Researcher: The target is a transposase IS200-like domain-containing protein from Odoribacter: MLVCLKRGFGLFLFFTHEGRALMCNFEISFFFCKFDISVSIYLRMPRQARKQSVTAIYHVILRGMDKMSLFYDDNDRKLFLKQLKSQVCPDFEIYCYCLMTNHIHLLVKSNLLSHYMHHIAFVYAMWFNAKYHRKGYLFQDRFRSEGIETENYLIQCFRYILQNPVKAGICRQVSDYRWSSYRLYYNSSASFVNVGFIKNFFSDRIQFEKYLLERNQTSFLEYLSERQMRDERLREMLKALLRGRDIHTLAKDEQKMILRQMLRETDVELRQLARISGVSIGIIRYLNE

The starting minibinder is: MNKDDVEYMYDNLQYYSAEDILEMYLDFVELAKESGYDAPEEYLEEVSEAFKEIIEEKAKERR

Predicted structure:
């Protein structure tokens, strides 16, 4: 079978009688057993489809499983940026990035967000797993995203992303961090980042630099940070009620009592309590009735 | 590759066209070349075999 998929690179993909691809070591054979597994994965609840933004502009977070590092050296970061650059097109534009050790922030525009983000994340994860001889998922839940619907929120998100290394104590100034798109603004020739779009919200470089120095932002991004800190506080409260025991090993009456106490004595949301306790949302809804 | 690695690839690729999957594979090969083939050769061969198997399965679905 002859398949020509990437003429833009001067490459042709051919399968020989021996079943070998001439240009990419492809050899097609059937290995997977599974429609049944696929159906099971699809029927999992309670995840909702990602809400599409009217502006098609998103804050995206890629996060490592169990807080593992996504980058062990600078070459890993360079390769992630190469993969990111490879996906830039009219349907996927990048305004901002920041490569933290165990998570990545992006500010992007796309009407096909899931397609491009999955491509980027999967290809990098396969390469990372190959380099470090590991198995399974690298990223937690593939990616998280939230639509950005106003100009004010957009520039606050932009500032938040670039300030991440400062807030984490990695550097003192936004300009010190090599692995964010900050240095592409006002210091670069052409790049894969669409700097012009963001620069249009600032009258000049001085206003831009002054804005990036402001702190204690109470934006959408700090709202996510506050949620994470609330989770940690609530986990500590739950741990205190459990007194070092595992909630899943308790007698059901005691488990229910502790979960009811959390619902009664805190401002915890039902999904939040399910997340921090590992107890199903269905049980927690029942207890809250 | 063991069952967990194969299931991981299938879970991530099953909803893509064969053309998209081949693009992902070619990008993977390009990253490996850029890194100077840091990954063990036998592992790269196993990943390539899994891509080929998934692409073949997708081709059968079109018949």
């Amino acid at each position: 079978m002859l398949v020509c998929l990437k003429r833009g690179f001067g490459l042709f993909l051919f399968f020989t009688h021996e079943g070998r691809a001439l240009m990419c070591n492809f050899e097609i054979s059937f290995f997977f057993c599974k429609f049944d597994i696929s159906v099971s994965i699809y029927l999992r609840m309670p995840r909702q489809a990602r809400k599409q933004s009217v502006t098609a502009i998103y804050h995206v977070i890629l996060r490592g499983m169990d807080k593992m590092s996504l980058f062990y050296d600078d070459n890993d970061r360079k390769l992630f940026l190469k993969q990111l650059k490879s996906q830039v097109c009219p349907d996927f534009e990048i305004y901002c990035y920041c490569l933290m050790t165990n998570h990545i922030h992006l500010l992007v525009k796309s009407n096909l967000l899931s397609h491009y983000m999955h491509h980027i994340a999967f290809v990098y994860a396969m390469w990372f797993n190959a380099k470090y001889h590991r198995k399974g998922y690298l990223f937690q839940d593939r990616f998280r995203s939230e639509g950005i619907e106003t100009e004010n929120y957009l520039i606050q998100c932009f500032r938040y992303i670039l300030q991440n290394p400062v807030k984490a104590g990695i550097c003192r100034q936004v300009s010190d961090y090599r692995w964010s798109s900050y240095r592409l603004y006002y210091n670069s020739s052409a790049s894969f980042v669409n700097v012009g779009f963001i620069k249009n919200f600032f009258s000049d470089r001085i206003q831009f630099e002054k804005y990036l120095l402001e702190r204690n932002q109470t934006s959408f991004l700090e709202y996510l940070s506050e949620r994470q800190m609330r989770d940690e506080r609530l986990r500590e409260m739950l741990k205190a009620l459990l007194r070092g025991r595992d909630i899943h090993t308790l007698a059901k009456d005691e488990q229910k009592m502790i979960l009811r106490q959390m619902l009664r004595e805190t401002d915890v949301e039902l999904r939040q309590l399910a997340r921090i306790s590992g107890v199903s949302i269905g049980i927690i809804r029942y207890l809250n009735e | 590759m063991n069952k967990d690695d194969v299931e991981y690839m299938y879970d991530n690729l099953q909803y893509y066209s064969a053309e998209d999957i081949l693009e992902m594979y070619l990008d993977f090969v390009e990253l490996a070349k850029e890194s100077g083939y840091d990954a063990p050769e036998e592992y790269l061969e196993e990943v390539s075999e899994a891509f080929k198997e998934i692409i073949e399965e997708k081709a059968k679905e079109r018949r």

What is the site like?

Modeller: It is largely helical, with target F122, V123, M126 and W127 forming a hydrophobic patch bordered by H118, H119, K82 and K131. The binder's three helices all touch the site. Every structure and effect here is predicted, with no binding measurements behind it.

Researcher: The first round edits the binder with L31I and E57F. What happens?

Modeller: The pair is predicted to bind worse, so the start remains the current lead. In helix 2, isoleucine keeps target L79 and W127 but trades K82 and V123 for Q83. The binder shifts, losing its S35 hydrogen bond to W127. Position 57 makes no lasting contact.

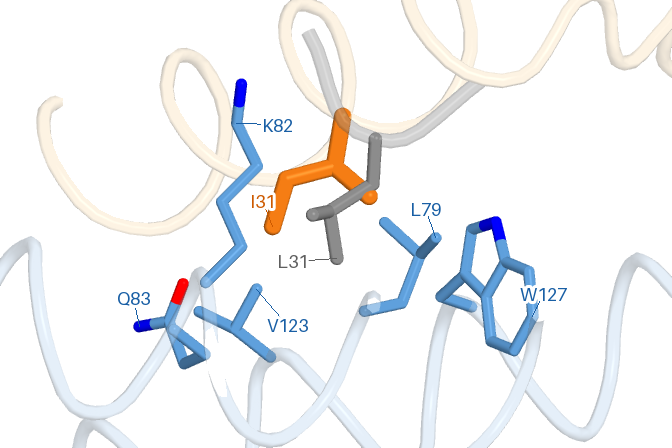
L31I is shown with target L79, K82, Q83, V123 and W127, with the old side chain gray, the new one orange and target residues blue. The close-ups each come from a single predicted structure, whose polar contacts are dashed; only those that persist from model to model count as bonds in the text.

Researcher: And L13Y with D20Q?

Modeller: They are expected to hurt badly, leaving no reliable placement. Binder L13 rests on target F122, while D20 only grazes H115. Tyrosine may be too bulky, but the edits are not separated.

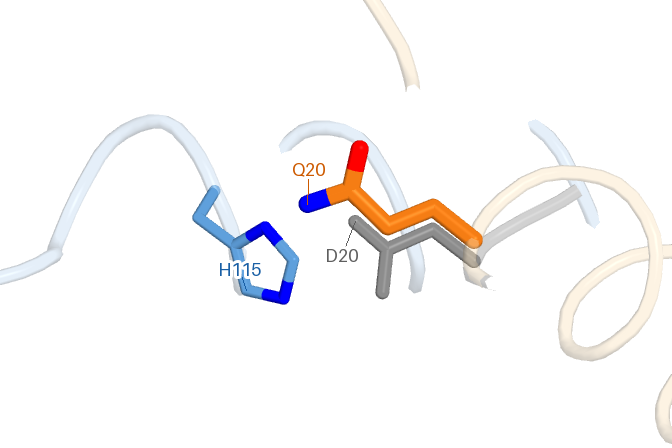
D20Q is shown with target H115.

Researcher: What about K52Q and E53Y, in helix 3?

Modeller: Predicted binding is about unchanged, and neither is kept. Neither original residue holds the target. Q52 meets target M23 as the binder shifts, with no evident benefit.

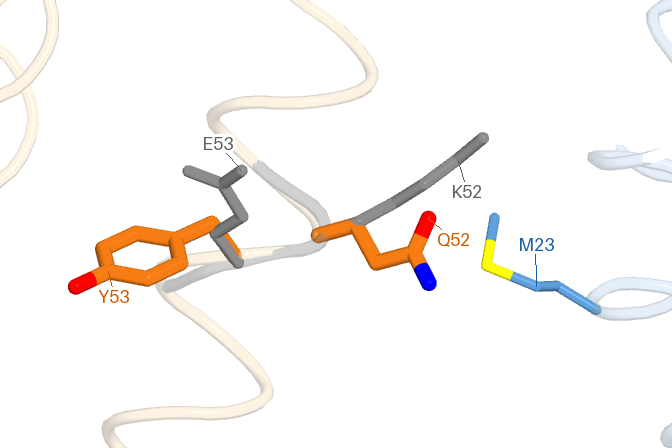
K52Q and E53Y are shown with target M23.

Researcher: Next come D5F and E19A.

Modeller: These are predicted to stabilize the complex and enter the current lead. In helix 1, F5 lies against target K135 as aspartate did, while position 19 stays uninvolved. Binder S35 loses its hydrogen bond to W127 but reaches L79, and D38 hydrogen-bonds to target N75 while nearing like-charged D73. The gain may come from this repositioning.

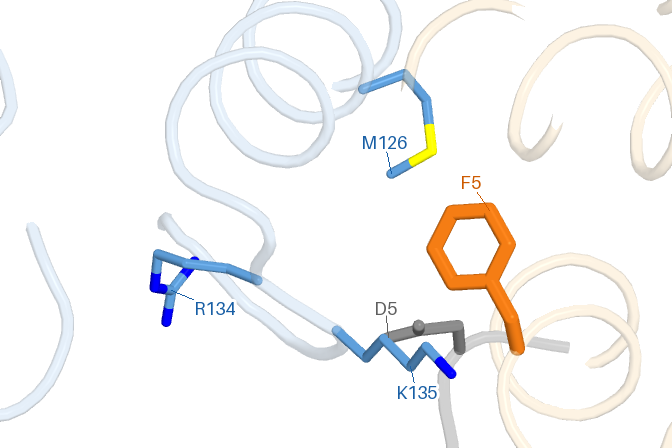
D5F is shown with target M126, R134 and K135.

Researcher: How do Y16K and M24A fare?

Modeller: They are predicted to destabilize the complex severely, and the binder's position becomes uncertain. In the current lead, loop residue Y16 hydrogen-bonds to target H118, and M24 in helix 2 covers H119, F122 and V123. Alanine is probably too short to replace that cover.

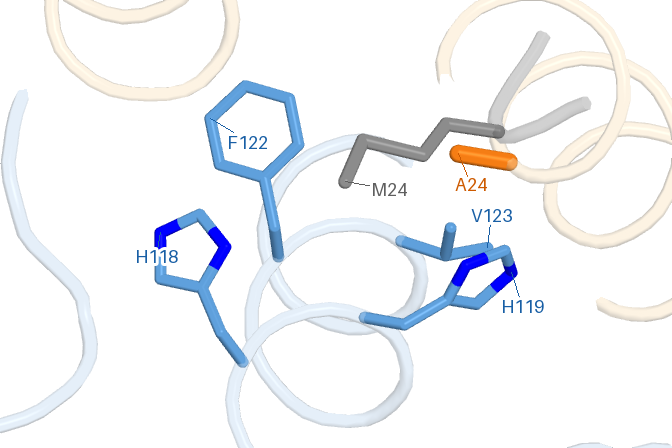
M24A is shown with target H118, H119, F122 and V123.

Researcher: Y15E together with K52Q?

Modeller: That variant is predicted to bind worse. Neither original residue has a steady target contact, and E15 only brushes R47, H118 and R142. The binder moves, losing the bond from D38 to target N75. K52Q was tolerated earlier, which tentatively points to Y15E.

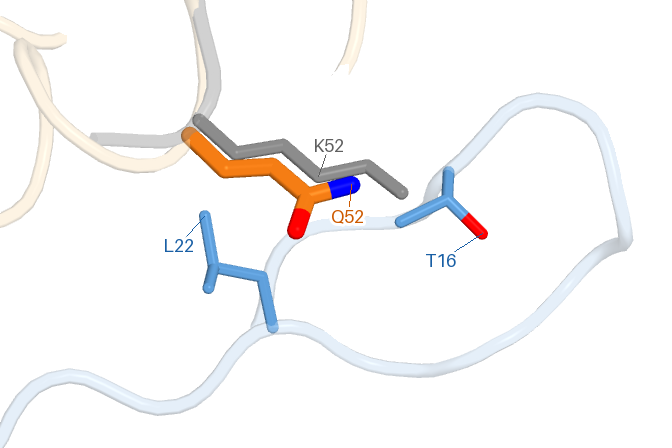
K52Q is shown with target T16 and L22.

Researcher: What do N12T, L13N, Y16K and E23S do?

Modeller: Together they are expected to help, and all four join the current lead. Binder T12 and N13 still touch target F122. K16 stays against H118 without tyrosine's hydrogen bond, but N13 now supplies one, and M24 also reaches H118. S23 remains marginal at H119. That handover may explain why Y16K is acceptable here.

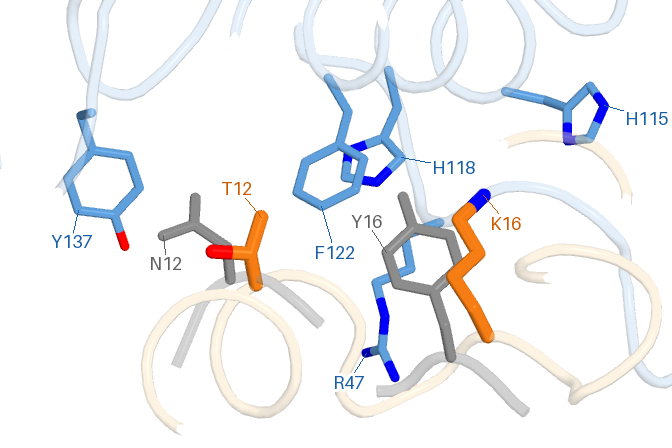
N12T and Y16K are shown with target R47, H115, H118, F122 and Y137.

Researcher: Now take D4E, T12W, N13D and F28I.

Modeller: Predicted binding is far worse, with no dependable arrangement. The edits alter binder D4's salt bridge to K135, T12's contact with F122, N13's bond to H118 and F28's cover of M126 and W127. Tryptophan could crowd the interface and isoleucine underfill it, but no single cause stands out.

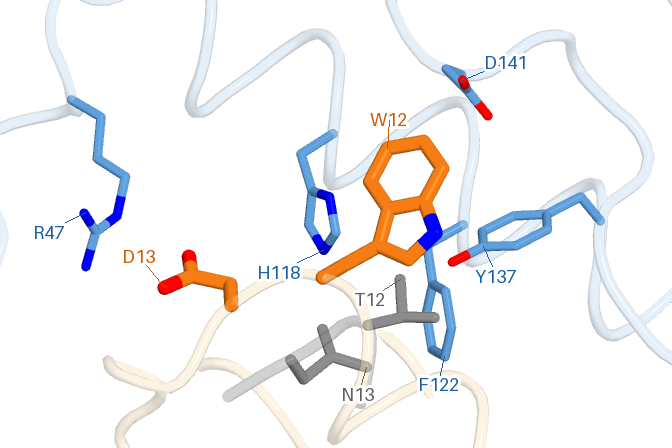
T12W and N13D are shown with target R47, H118, F122, Y137 and D141.

Researcher: And D4E, K16W, L26Q and L31F?

Modeller: This set is expected to hurt greatly, and the complex is unresolved. Large rings replace binder K16, beside target H118, and L31, against L79, Q83 and W127, so crowding is plausible. Changing D4's salt bridge could contribute, as could L26Q away from the interface.

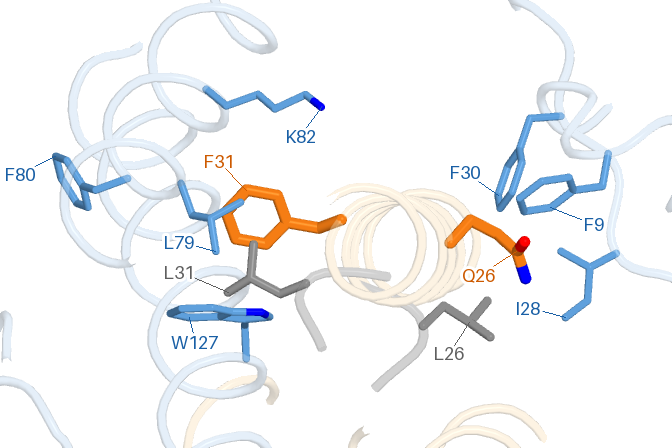
L31F and L26Q are shown with target residues including L79, F80, K82 and W127.

Researcher: What follows from Y8M, T12V, Y25F and S35K?

Modeller: The complex is predicted to be strongly destabilized, with no settled fit. Binder Y8 loses the ring that lies across target M126, G136 and Y137, and a long, charged lysine replaces S35 beside L79 and W127. Either could matter, though T12V at F122 and the noncontacting Y25F cannot be excluded.

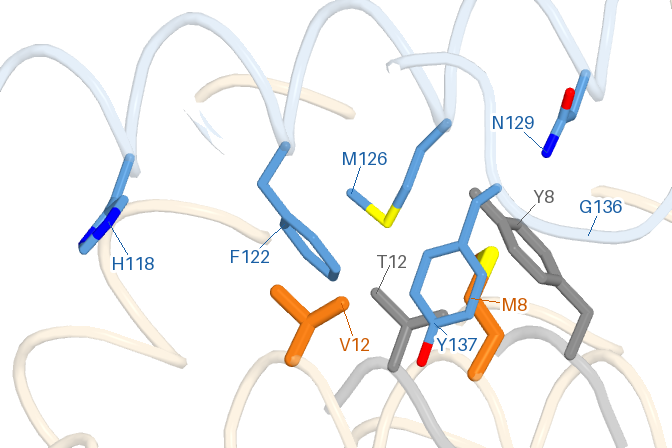
Y8M and T12V are shown with target H118, F122, M126, G136 and Y137.

Researcher: How about Y8R, Y15F, K16L and F51Q?

Modeller: They are predicted to bind much worse, without a trustworthy placement. Binder Y8 and F51 both cover target M126, and F51 also meets F122, so polar replacements probably suit that surface poorly. The loop residues touching R47 and H118 change too.

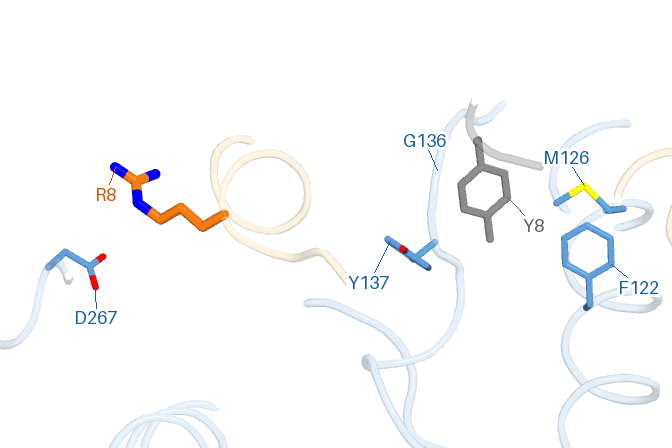
Y8R is shown with target F122, M126, G136, Y137 and D267.

Researcher: Then S23G and L31E?

Modeller: A large destabilization is predicted, and the binder finds no clear seat. Glutamate puts charge where leucine meets target L79 and W127. S23 hardly reaches H119, but glycine could weaken helix 2.

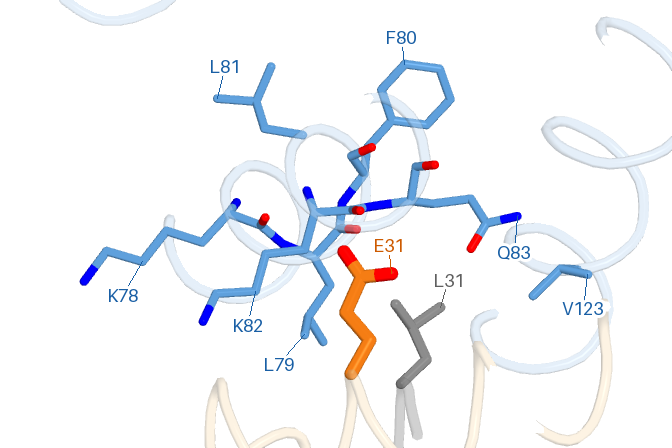
L31E is shown with target residues including L79, K82, Q83 and V123.

Researcher: What about S17N and E46N?

Modeller: Those are expected to hurt severely, leaving the placement uncertain. Binder S17 has no lasting target contact and E46 only skims H133, so the contacts do not explain it.

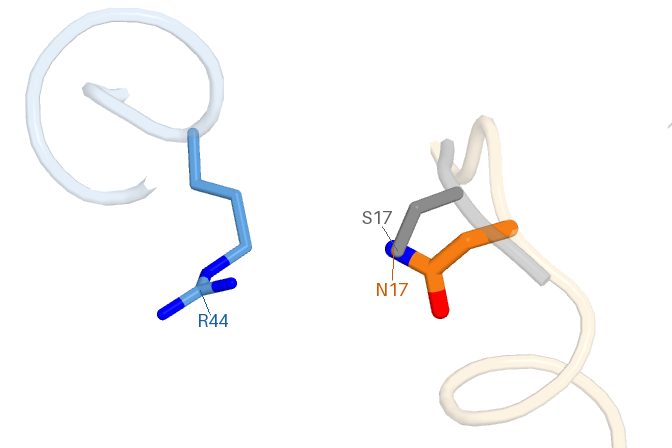
S17N is shown with target R44.

Researcher: This round has L22Q and F51L.

Modeller: The result is predicted to bind far worse. Leucine at 51 no longer reaches target F122 or M126, and Q22 has no steady contact. Despite new hydrogen bonds elsewhere, the shifted binder loses Y8's contact with M126 and D38's salt bridge to K131. Phenylalanine's reach may matter here.

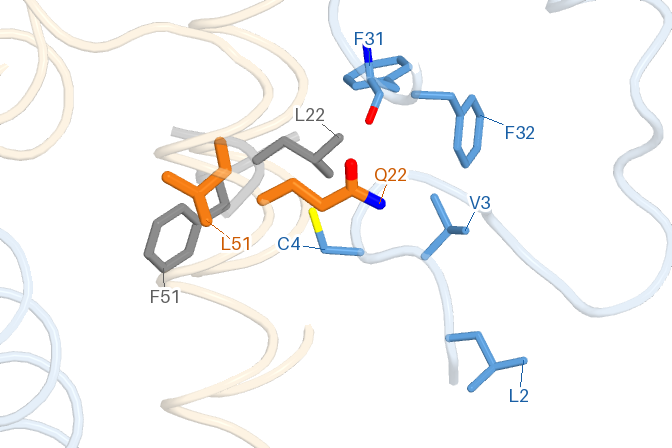
L22Q and F51L are shown with target L2, V3, C4, F31 and F32.

Researcher: And V29L with Y43A?

Modeller: Both enter the current lead, as the pair is predicted to bind better. In helix 3, A43 keeps target A130 but gives up tyrosine's contact and hydrogen bond with H133. L29, like valine, stays off the target. The binder shifts and its E30 forms a salt bridge with target K82, perhaps outweighing the loss.

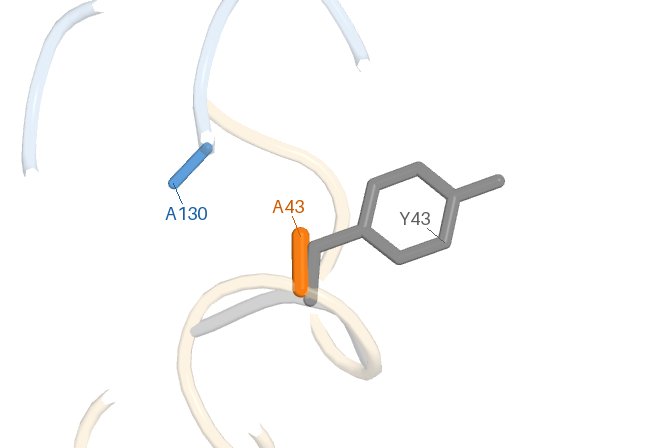
Y43A is shown with target A130.

Researcher: What do K33E and R63Q change?

Modeller: They are predicted to destabilize the complex substantially. Neither binder position holds the target before or after, and the binder shifts. Both edits make it more negative, but the contacts give no explanation.

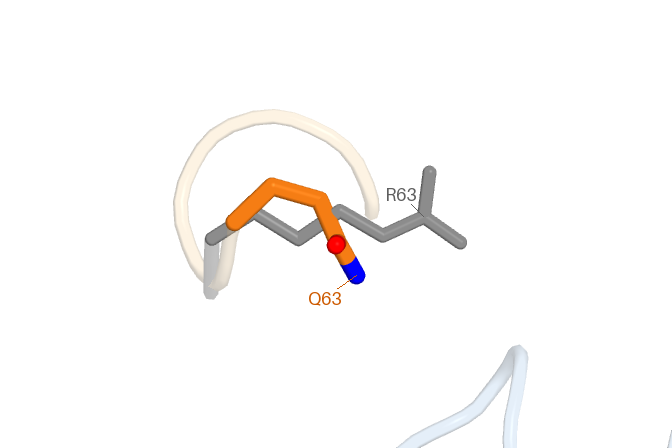
R63Q is shown, with no target residue close enough to draw.

Researcher: And M24A with K52Q?

Modeller: That is expected to hurt badly. Binder M24 spans target H118, H119, F122 and V123, whereas alanine keeps only F122, and the binder sits differently. Q52 makes no steady contact. With both M24A variants faring so poorly, methionine's reach looks important.

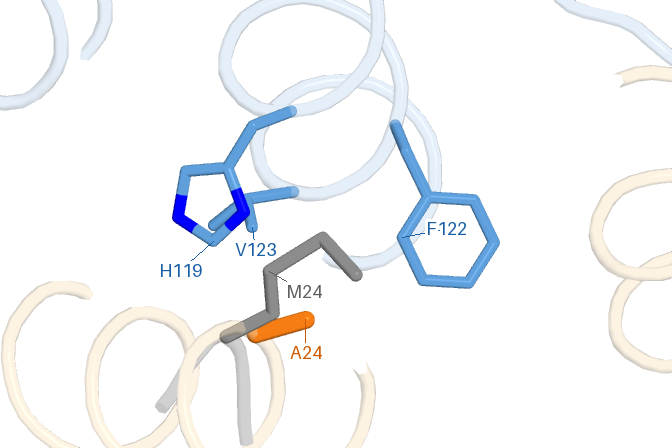
M24A is shown with target H119, F122 and V123.

Researcher: Which design is best overall?

Modeller: The one carrying D5F, N12T, L13N, Y16K, E19A, E23S, V29L and Y43A. It has a confidently modelled interface and is predicted to bind far better than the start: MNKDFVEYMYDTNQYKSAADILSMYLDFLELAKESGYDAPEEALEEVSEAFKEIIEEKAKERR

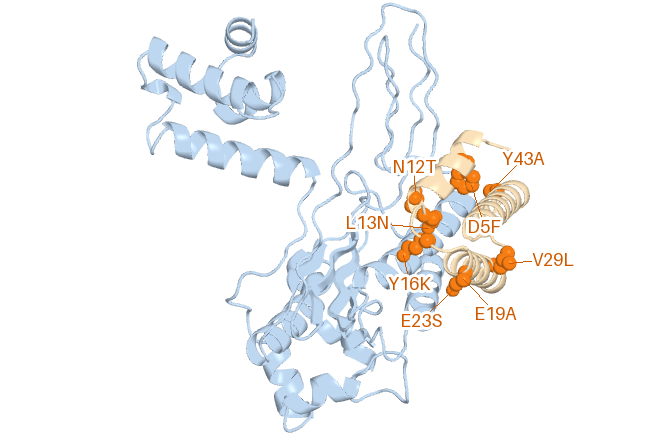
The final complex shows the target in pale blue and the binder in pale orange, with side chains changed from the start as orange spheres.

Researcher: So what does this target want from a binder?

Modeller: The predictions favor hydrophobic cover of target F122, V123, M126 and W127. That means aromatics at binder 8, 28 and 51, a long methionine at 24 and leucine at 31, with F5, M9 and V47 also covering M126. Around the rim, they favor polar partners: binder N13 for target H118, D27 for Q87 and H119, E30 for K82, and D38 for K131. Small residues at 12, 35 and 43 fit the best design.

They disfavor shortening M24 or F51, replacing Y8 or L31, and adding bulk at 12 or 13, though every edit came with others, so these are inferences. Even positions off the interface deserve care, since some large predicted losses come from editing them.